Q: The target is a bacterial DUF4258 domain-containing protein: MKVVYGAHALDTLAERAIERAWVERTLLSPESVEPDPIHPDRMRAFRALPERDGRVLRVVYVPIPGGARVVTMFLDRGRRRKA

The starting binder is a nanobody: QVQLVESGGGSVQAGGSLRLSCAASGNTLYNYVFGWFRQAPGKEREGVAALKGAINVTYYADSVKGRFTVSLDNAKNTVYLQMNSLKPEDTALYYCAAVRAGDTTDVLSPSEYSYWGQGTQVTVSA

Folding the sequences together gives this model.
């Protein structure tokens, strides 16, 4: 899998203490995926992180051949895994 | 749920090509992993190719790598398997399968998949 991080995405990883491994797991094995409602070329992938007590990581990305370009990511404070 | 219907099977001479189609019911193919599997008479069902709908990442068995290509058309809700340079050992009943993206760790293992088509026969003559 090819995963591309721009400078902003790398800065966001560092600022929010988010591991690349968590982003990549979320892209490879998302619990849910939806289109970005504002930017039609972007997708949102979601997965709960055992490392963060089940908090959901949201990864905003653009699909590319063989992988993804990561735009940004968030830990969602109140979001739980969708049943 | 996802319902899957394969088509495009048939008979072809060695070195020929076929394209299999898997029509999927549903609107959110990006939440699924799709796999192509095959079963020859007297053999176990084996993984051939898979595609993660969310990121278009593809996987292939070593025996088909470079000859087969899996792809997805979201507008048509269809997964394809393009089979080139066919060999007699590719003769089998081919199945399309699907599983939710978070539920598999081995995308070429039949036991990981929840939804299955009925199969389409591919026969390759020497």
């Amino acid at each position: 899998m090819k995963v591309v991080y721009g400078a902003h995405a790398l800065d966001t990883l560092a600022e929010r203490a988010i591991e690349r491994a968590w982003v990549e797991r979320t892209l490879l094995s998302p619990e849910s995926v939806e289109p970005d409602p504002i930017h039609p070329d972007r997708m949102r992938a979601f997965r709960a992180l055992p490392e963060r007590d089940g908090r959901v990581l949201r990864v905003v990305y653009v699909p590319i051949p063989g992988g993804a370009r990561v735009v940004t990511m968030f830990l969602d404070r109140g979001r739980r895994r969708k049943a | 749920q996802v319902q899957l219907v394969e088509s495009g099977g048939g008979s072809v001479q060695a070195g020929g090509s076929l394209r299999l189609s898997c029509a999927a019911s549903g609107n959110t193919l990006y939440n699924y992993v799709f796999g192509w599997f095959r079963q020859a008479p007297g053999k176990e069902r084996e993984g051939v190719a898979a595609l993660k709908g969310a990121i278009n990442v593809t996987y292939y068995a070593d025996s088909v790598k470079g000859r087969f290509t899996v792809s997805l058309d979201n507008a048509k809700n269809t997964v394809y398997l393009q089979m080139n340079s066919l060999k007699p050992e590719d003769t089998a009943l081919y199945y399309c399968a699907a599983v939710r993206a978070g539920d598999t760790t081995d995308v070429l293992s039949p036991s990981e998949y929840s939804y299955w088509g009925q199969g389409t026969q591919v026969t390759v003559s020497a």

Where do they meet?

A: All structures and outcomes here are computed, not measured, and numbering is sequential along each chain. In the binder's CDR1, Tyr30 rests against target Val33, Pro35 and Met43, while Asn31 hydrogen-bonds to that valine's backbone. CDR2 covers a largely hydrophobic patch including target Met1, Leu27, Leu28 and Tyr61, and CDR3 meets target Pro30. This design is our reference until a variant improves on it.

Q: What does Ala54Val/Ala101Lys do to the binder?

A: It is predicted to bind much more weakly. Ala54 touches target Val33 and hydrogen-bonds through its backbone to target Tyr61, while Ala101 lies against target Pro30. Larger side chains may not fit, but the variant has no reliable placement to inspect.

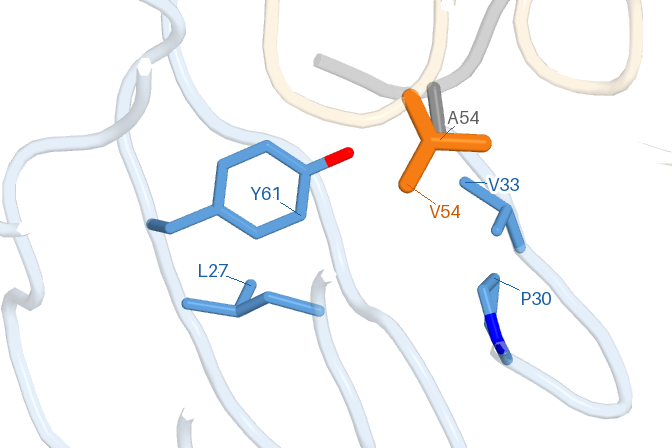
Ala54Val, with the old side chain gray, the new one orange, and target Leu27, Pro30, Val33 and Tyr61 blue. These views use one predicted model apiece and draw its polar contacts as dashes; a bond that most other predictions lack is treated as absent in the text.

Q: And Val57Met/Tyr59Phe?

A: Predicted affinity is about the same, so the reference stays. Met57 keeps valine's contact with target Met1 and adds target Leu28. However, binder Lys52 and Ile55 stop packing against that leucine, and position 59 loses its faint touch there. Gains and losses may cancel.

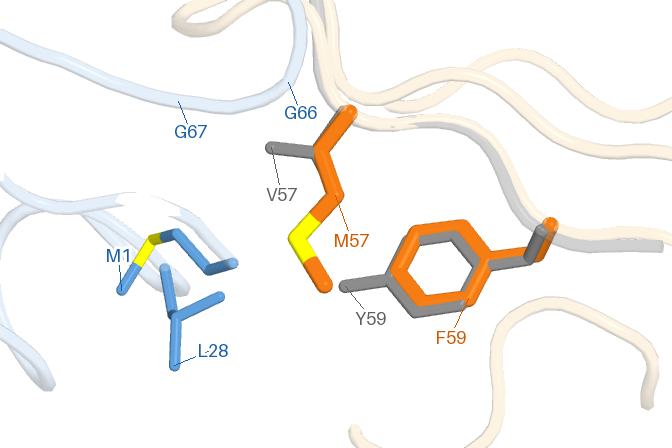
Val57Met/Tyr59Phe beside target Met1, Leu28, Gly66 and Gly67.

Q: What about Tyr30Thr/Thr104His?

A: Predicted affinity is far lower, with no dependable binding arrangement. Threonine probably cannot span target Val33, Pro35 and Met43 as the tyrosine ring does. Thr104 only grazes target Ser29, though a histidine there could share the blame.

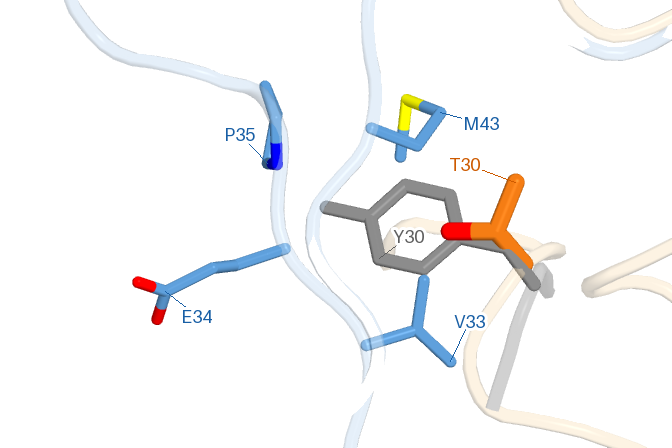
Tyr30Thr with target Val33, Glu34, Pro35 and Met43.

Q: How does Val57Leu/Thr104Ser fare?

A: It is predicted to bind more tightly and becomes the reference. Leu57 retains target Met1 and also reaches target Gly66, while Ser104 brushes target Ser29 as threonine did. The longer hydrophobic side chain plausibly helps, although neither change is tested alone, and binder Lys52 and Ile55 lose their packing against target Leu28.

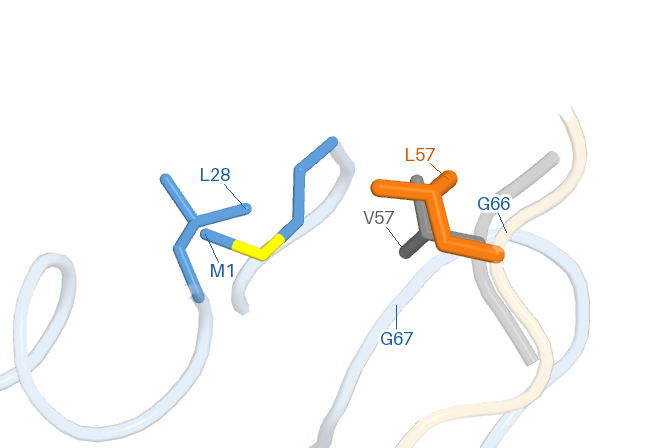
Val57Leu with target Met1, Leu28, Gly66 and Gly67.

Q: What happens with Tyr30Glu/Gly102Ser?

A: Binding is predicted to be much weaker, and the new contacts are uncertain. Glutamate replaces an aromatic ring with a charge on a hydrophobic surface. Gly102 makes a backbone-to-backbone hydrogen bond with target Pro30, which adding a side chain might disturb.

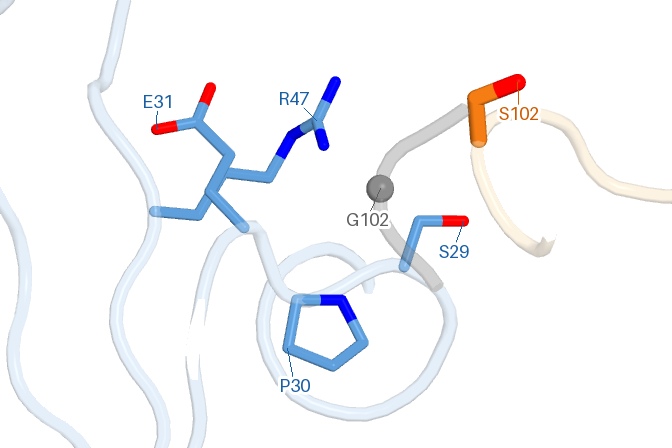
Gly102Ser near target Ser29, Pro30, Glu31 and Arg47.

Q: And Ile55Leu/Gly102Asp?

A: This pair has much lower predicted affinity. Leu55 touches target Leu27 and Tyr61 as isoleucine does. Asp102 preserves the backbone bond to target Pro30 but presses its negative charge against target Glu31. Repulsion is a likely cause, though leucine's different shape could contribute.

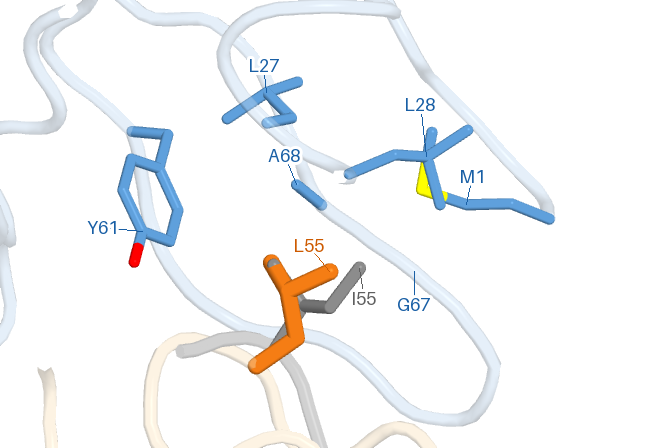
Ile55Leu among target Met1, Leu27, Leu28 and Tyr61.

Q: What does Lys52Arg/Asn56Leu do?

A: Predicted affinity is higher, and both changes enter the reference. Arg52 keeps lysine's hydrogen bond to the backbone of target Leu28 and also packs against that residue, as binder Ile55 now does again. Position 56 makes no lasting target contact before or after. That points toward arginine's broad, flat end as the benefit, without excluding an indirect effect of Leu56.

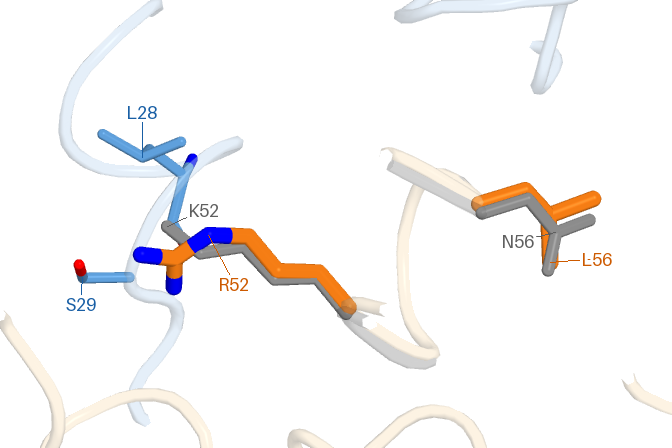
Lys52Arg/Asn56Leu with target Leu28 and Ser29.

Q: What about Arg52Lys/Leu57Val?

A: The variant is predicted to bind more weakly. Lys52 maintains both the bond and the packing with target Leu28, but Val57 holds only target Met1, losing target Gly66. Binder Arg100 also loses a hydrogen bond to the backbone of target Glu31. This fits a benefit from leucine's reach, though the two reversions cannot be separated.

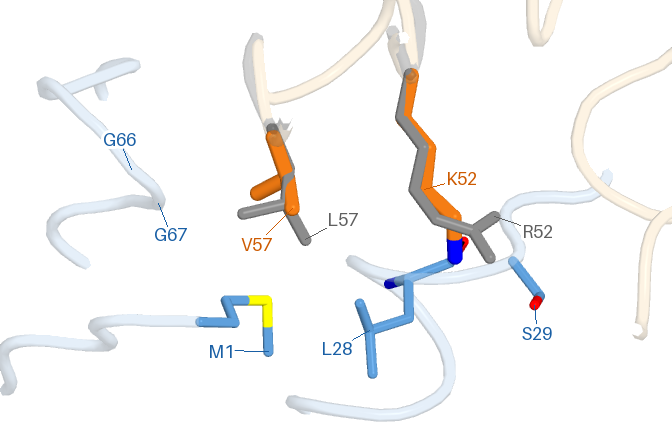
Arg52Lys/Leu57Val with target Met1, Leu28, Ser29 and Gly66.

Q: How does Ile55His/Gly102Arg compare?

A: Its predicted affinity is far lower, and no convincing complex emerges. In the reference, Ile55 nestles among target Met1, Leu27, Leu28, Tyr61 and Gly67, a setting that probably suits polar histidine poorly. Arginine also adds considerable bulk where Gly102 approaches target Pro30.

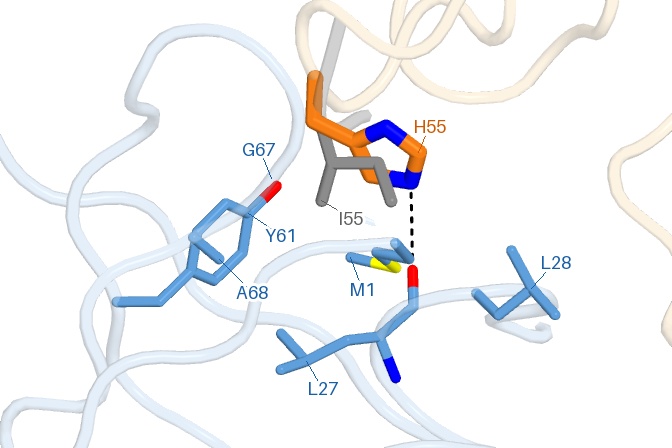
Ile55His among target Met1, Leu27, Leu28, Tyr61 and Gly67.

Q: And Tyr59Lys/Ala101Val?

A: Much weaker binding is predicted, with the binder's position unresolved. Tyr59 only skims target Leu28, whereas Ala101 sits directly against target Pro30. Even valine may be too large there, although the new charge at 59 could also matter.

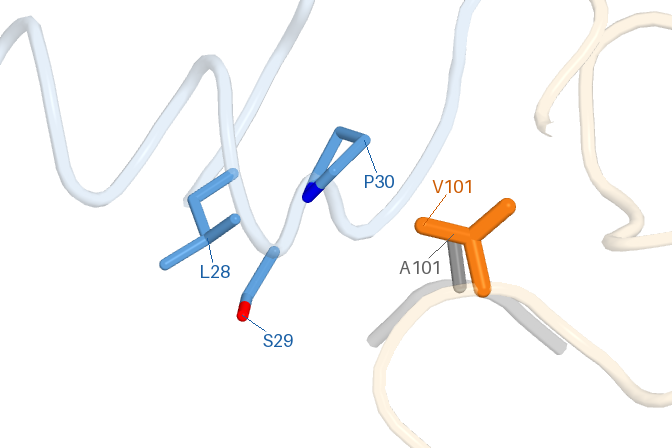
Ala101Val beside target Leu28, Ser29 and Pro30.

Q: What comes of Leu57Thr/Ser114Ala?

A: Predicted affinity is lower. Thr57 still touches target Met1 and Gly66, and neither residue at 114 steadily engages the target, so the contacts do not explain it. Perhaps smaller, more polar threonine covers the same patch less effectively.

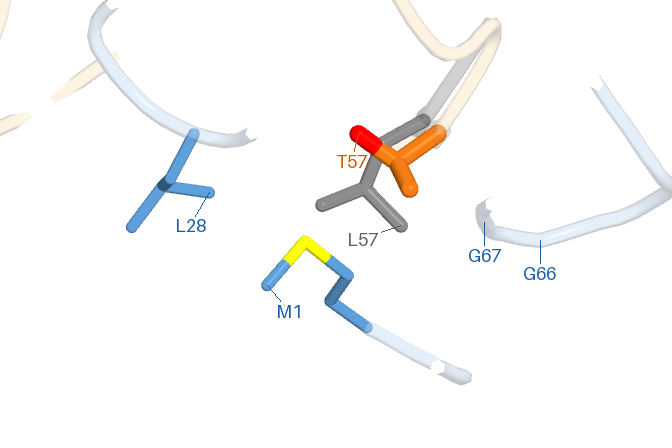
Leu57Thr with target Met1, Leu28, Gly66 and Gly67.

Q: What about Ala54Val/Leu57Asn?

A: It is predicted to bind far more weakly and cannot be placed reliably. Both variants containing Val54 fare badly, suggesting little room beside target Val33 and Tyr61. Here, though, asparagine also puts a polar amide where leucine meets target Met1 and Gly66.

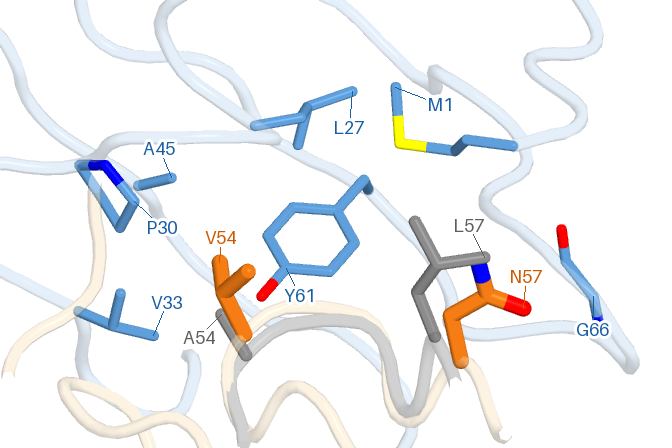
Ala54Val/Leu57Asn with target Met1, Val33, Tyr61 and Gly66.

Q: And Arg52Val/Ala101Thr?

A: Predicted affinity drops sharply, leaving no trustworthy view of the contacts. Valine's side chain cannot supply arginine's hydrogen bond to target Leu28, and branched threonine may crowd target Pro30 where alanine fits.

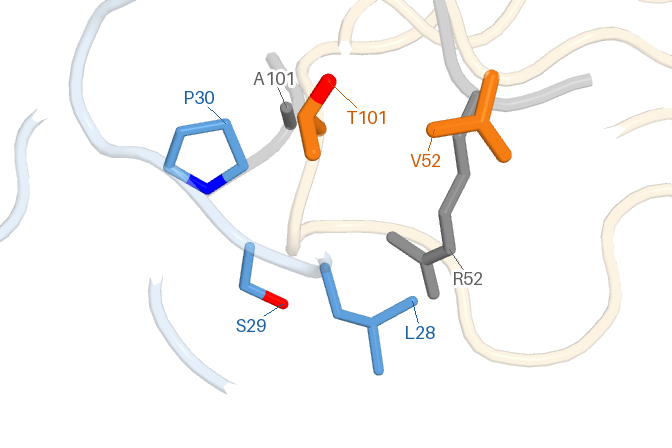
Arg52Val/Ala101Thr near target Leu28, Ser29 and Pro30.

Q: How does Leu57Pro/Gly102Asp fare?

A: The prediction is much weaker binding, without a settled arrangement. Proline restricts the backbone and may give up leucine's contacts with target Met1 and Gly66. Aspartate in place of Gly102 could again repel target Glu31.

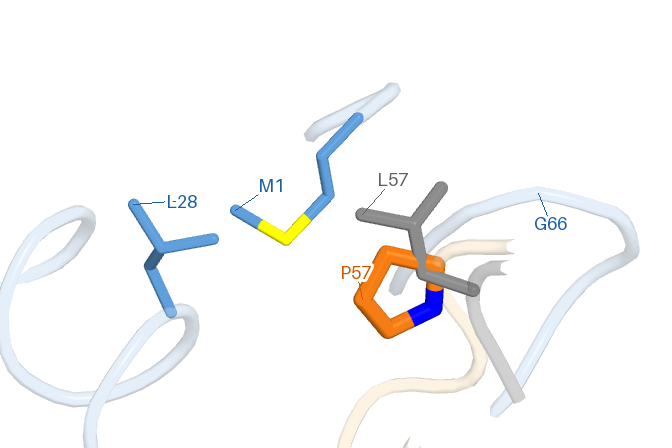
Leu57Pro with target Met1, Leu28 and Gly66.

Q: What does Ile55Trp/Ala101Tyr do?

A: It lowers predicted affinity greatly. Both changes put large rings where smaller residues already fit, Ile55 in the patch around target Leu27 and Tyr61, and Ala101 against target Pro30. Crowding is plausible, but the modelled complex is too uncertain to show it.

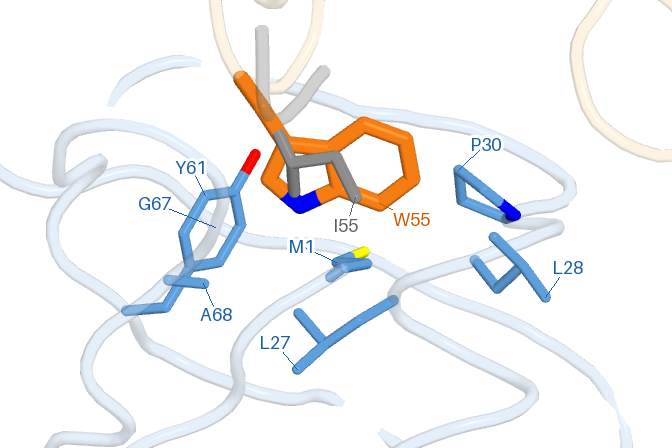
Ile55Trp among target Met1, Leu27, Leu28, Pro30 and Tyr61.

Q: And Thr105Val/Glu112Ser?

A: This variant is predicted to bind more tightly and becomes the reference. Neither position has a persistent target contact before or after, and binder Ile55 loses its packing against target Leu28, so the contacts do not account for the gain. An effect on CDR3 shape or overall charge is possible.

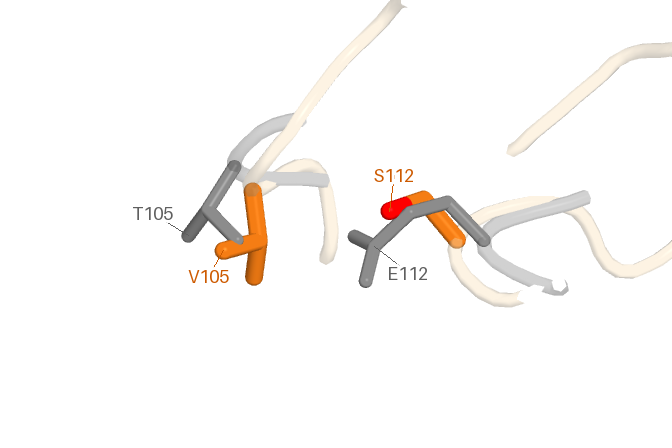
Thr105Val/Glu112Ser, with no target residue near enough to draw.

Q: What about Tyr30Ile/Tyr59Phe?

A: Predicted affinity is much lower. Ile30 keeps target Val33 and Met43 but misses target Pro35, while Phe59 gives up a marginal touch on target Leu28. Tyr59Phe also appears in the earlier neutral variant, so losing the ring against the proline is the likelier cause.

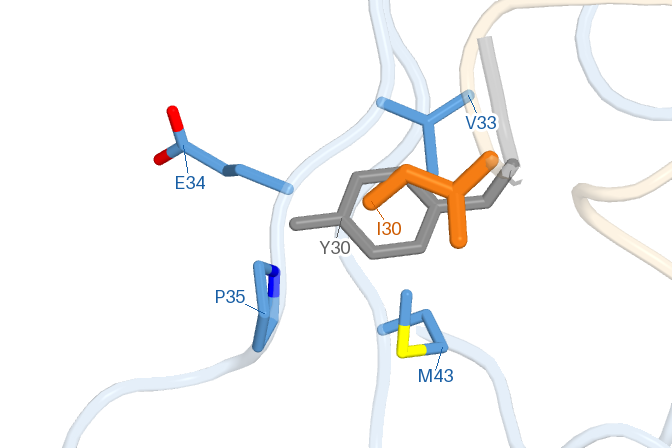
Tyr30Ile with target Val33, Glu34, Pro35 and Met43.

Q: Which design comes out best overall?

A: The one carrying Lys52Arg/Asn56Leu/Val57Leu/Thr104Ser/Thr105Val/Glu112Ser. It is predicted to bind much more tightly than the starting nanobody, and its interface is modelled with confidence.

Its sequence is: QVQLVESGGGSVQAGGSLRLSCAASGNTLYNYVFGWFRQAPGKEREGVAALRGAILLTYYADSVKGRFTVSLDNAKNTVYLQMNSLKPEDTALYYCAAVRAGDSVDVLSPSSYSYWGQGTQVTVSA

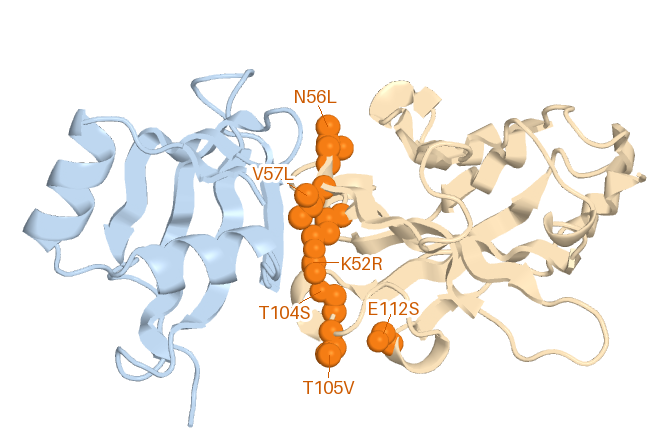
The final complex, with the target pale blue, the binder pale orange and side chains that differ from the start as orange spheres.

Q: So what does this target want from a binder?

A: The predictions favor close hydrophobic packing combined with hydrogen bonds to the target's backbone. The packing comes from an aromatic Tyr30 across target Val33, Pro35 and Met43, an aliphatic Ile55 against target Met1, Leu27 and Tyr61, and a Leu57 long enough to span target Met1 and Gly66. Binder Asn31, Arg52 and Arg100 bond to the backbones of target Val33, Leu28 and Glu31, respectively.

Small residues are favored at binder Ala54, Ala101 and Gly102, with the glycine's backbone bonding to target Pro30 and Arg47. Because the changes come in pairs, these preferences are inferences. The predictions argue against bulk at those small positions, losing the ring at 30, polar residues at 55 or 57, a side chain unable to hydrogen-bond at 52, and negative charge beside target Glu31.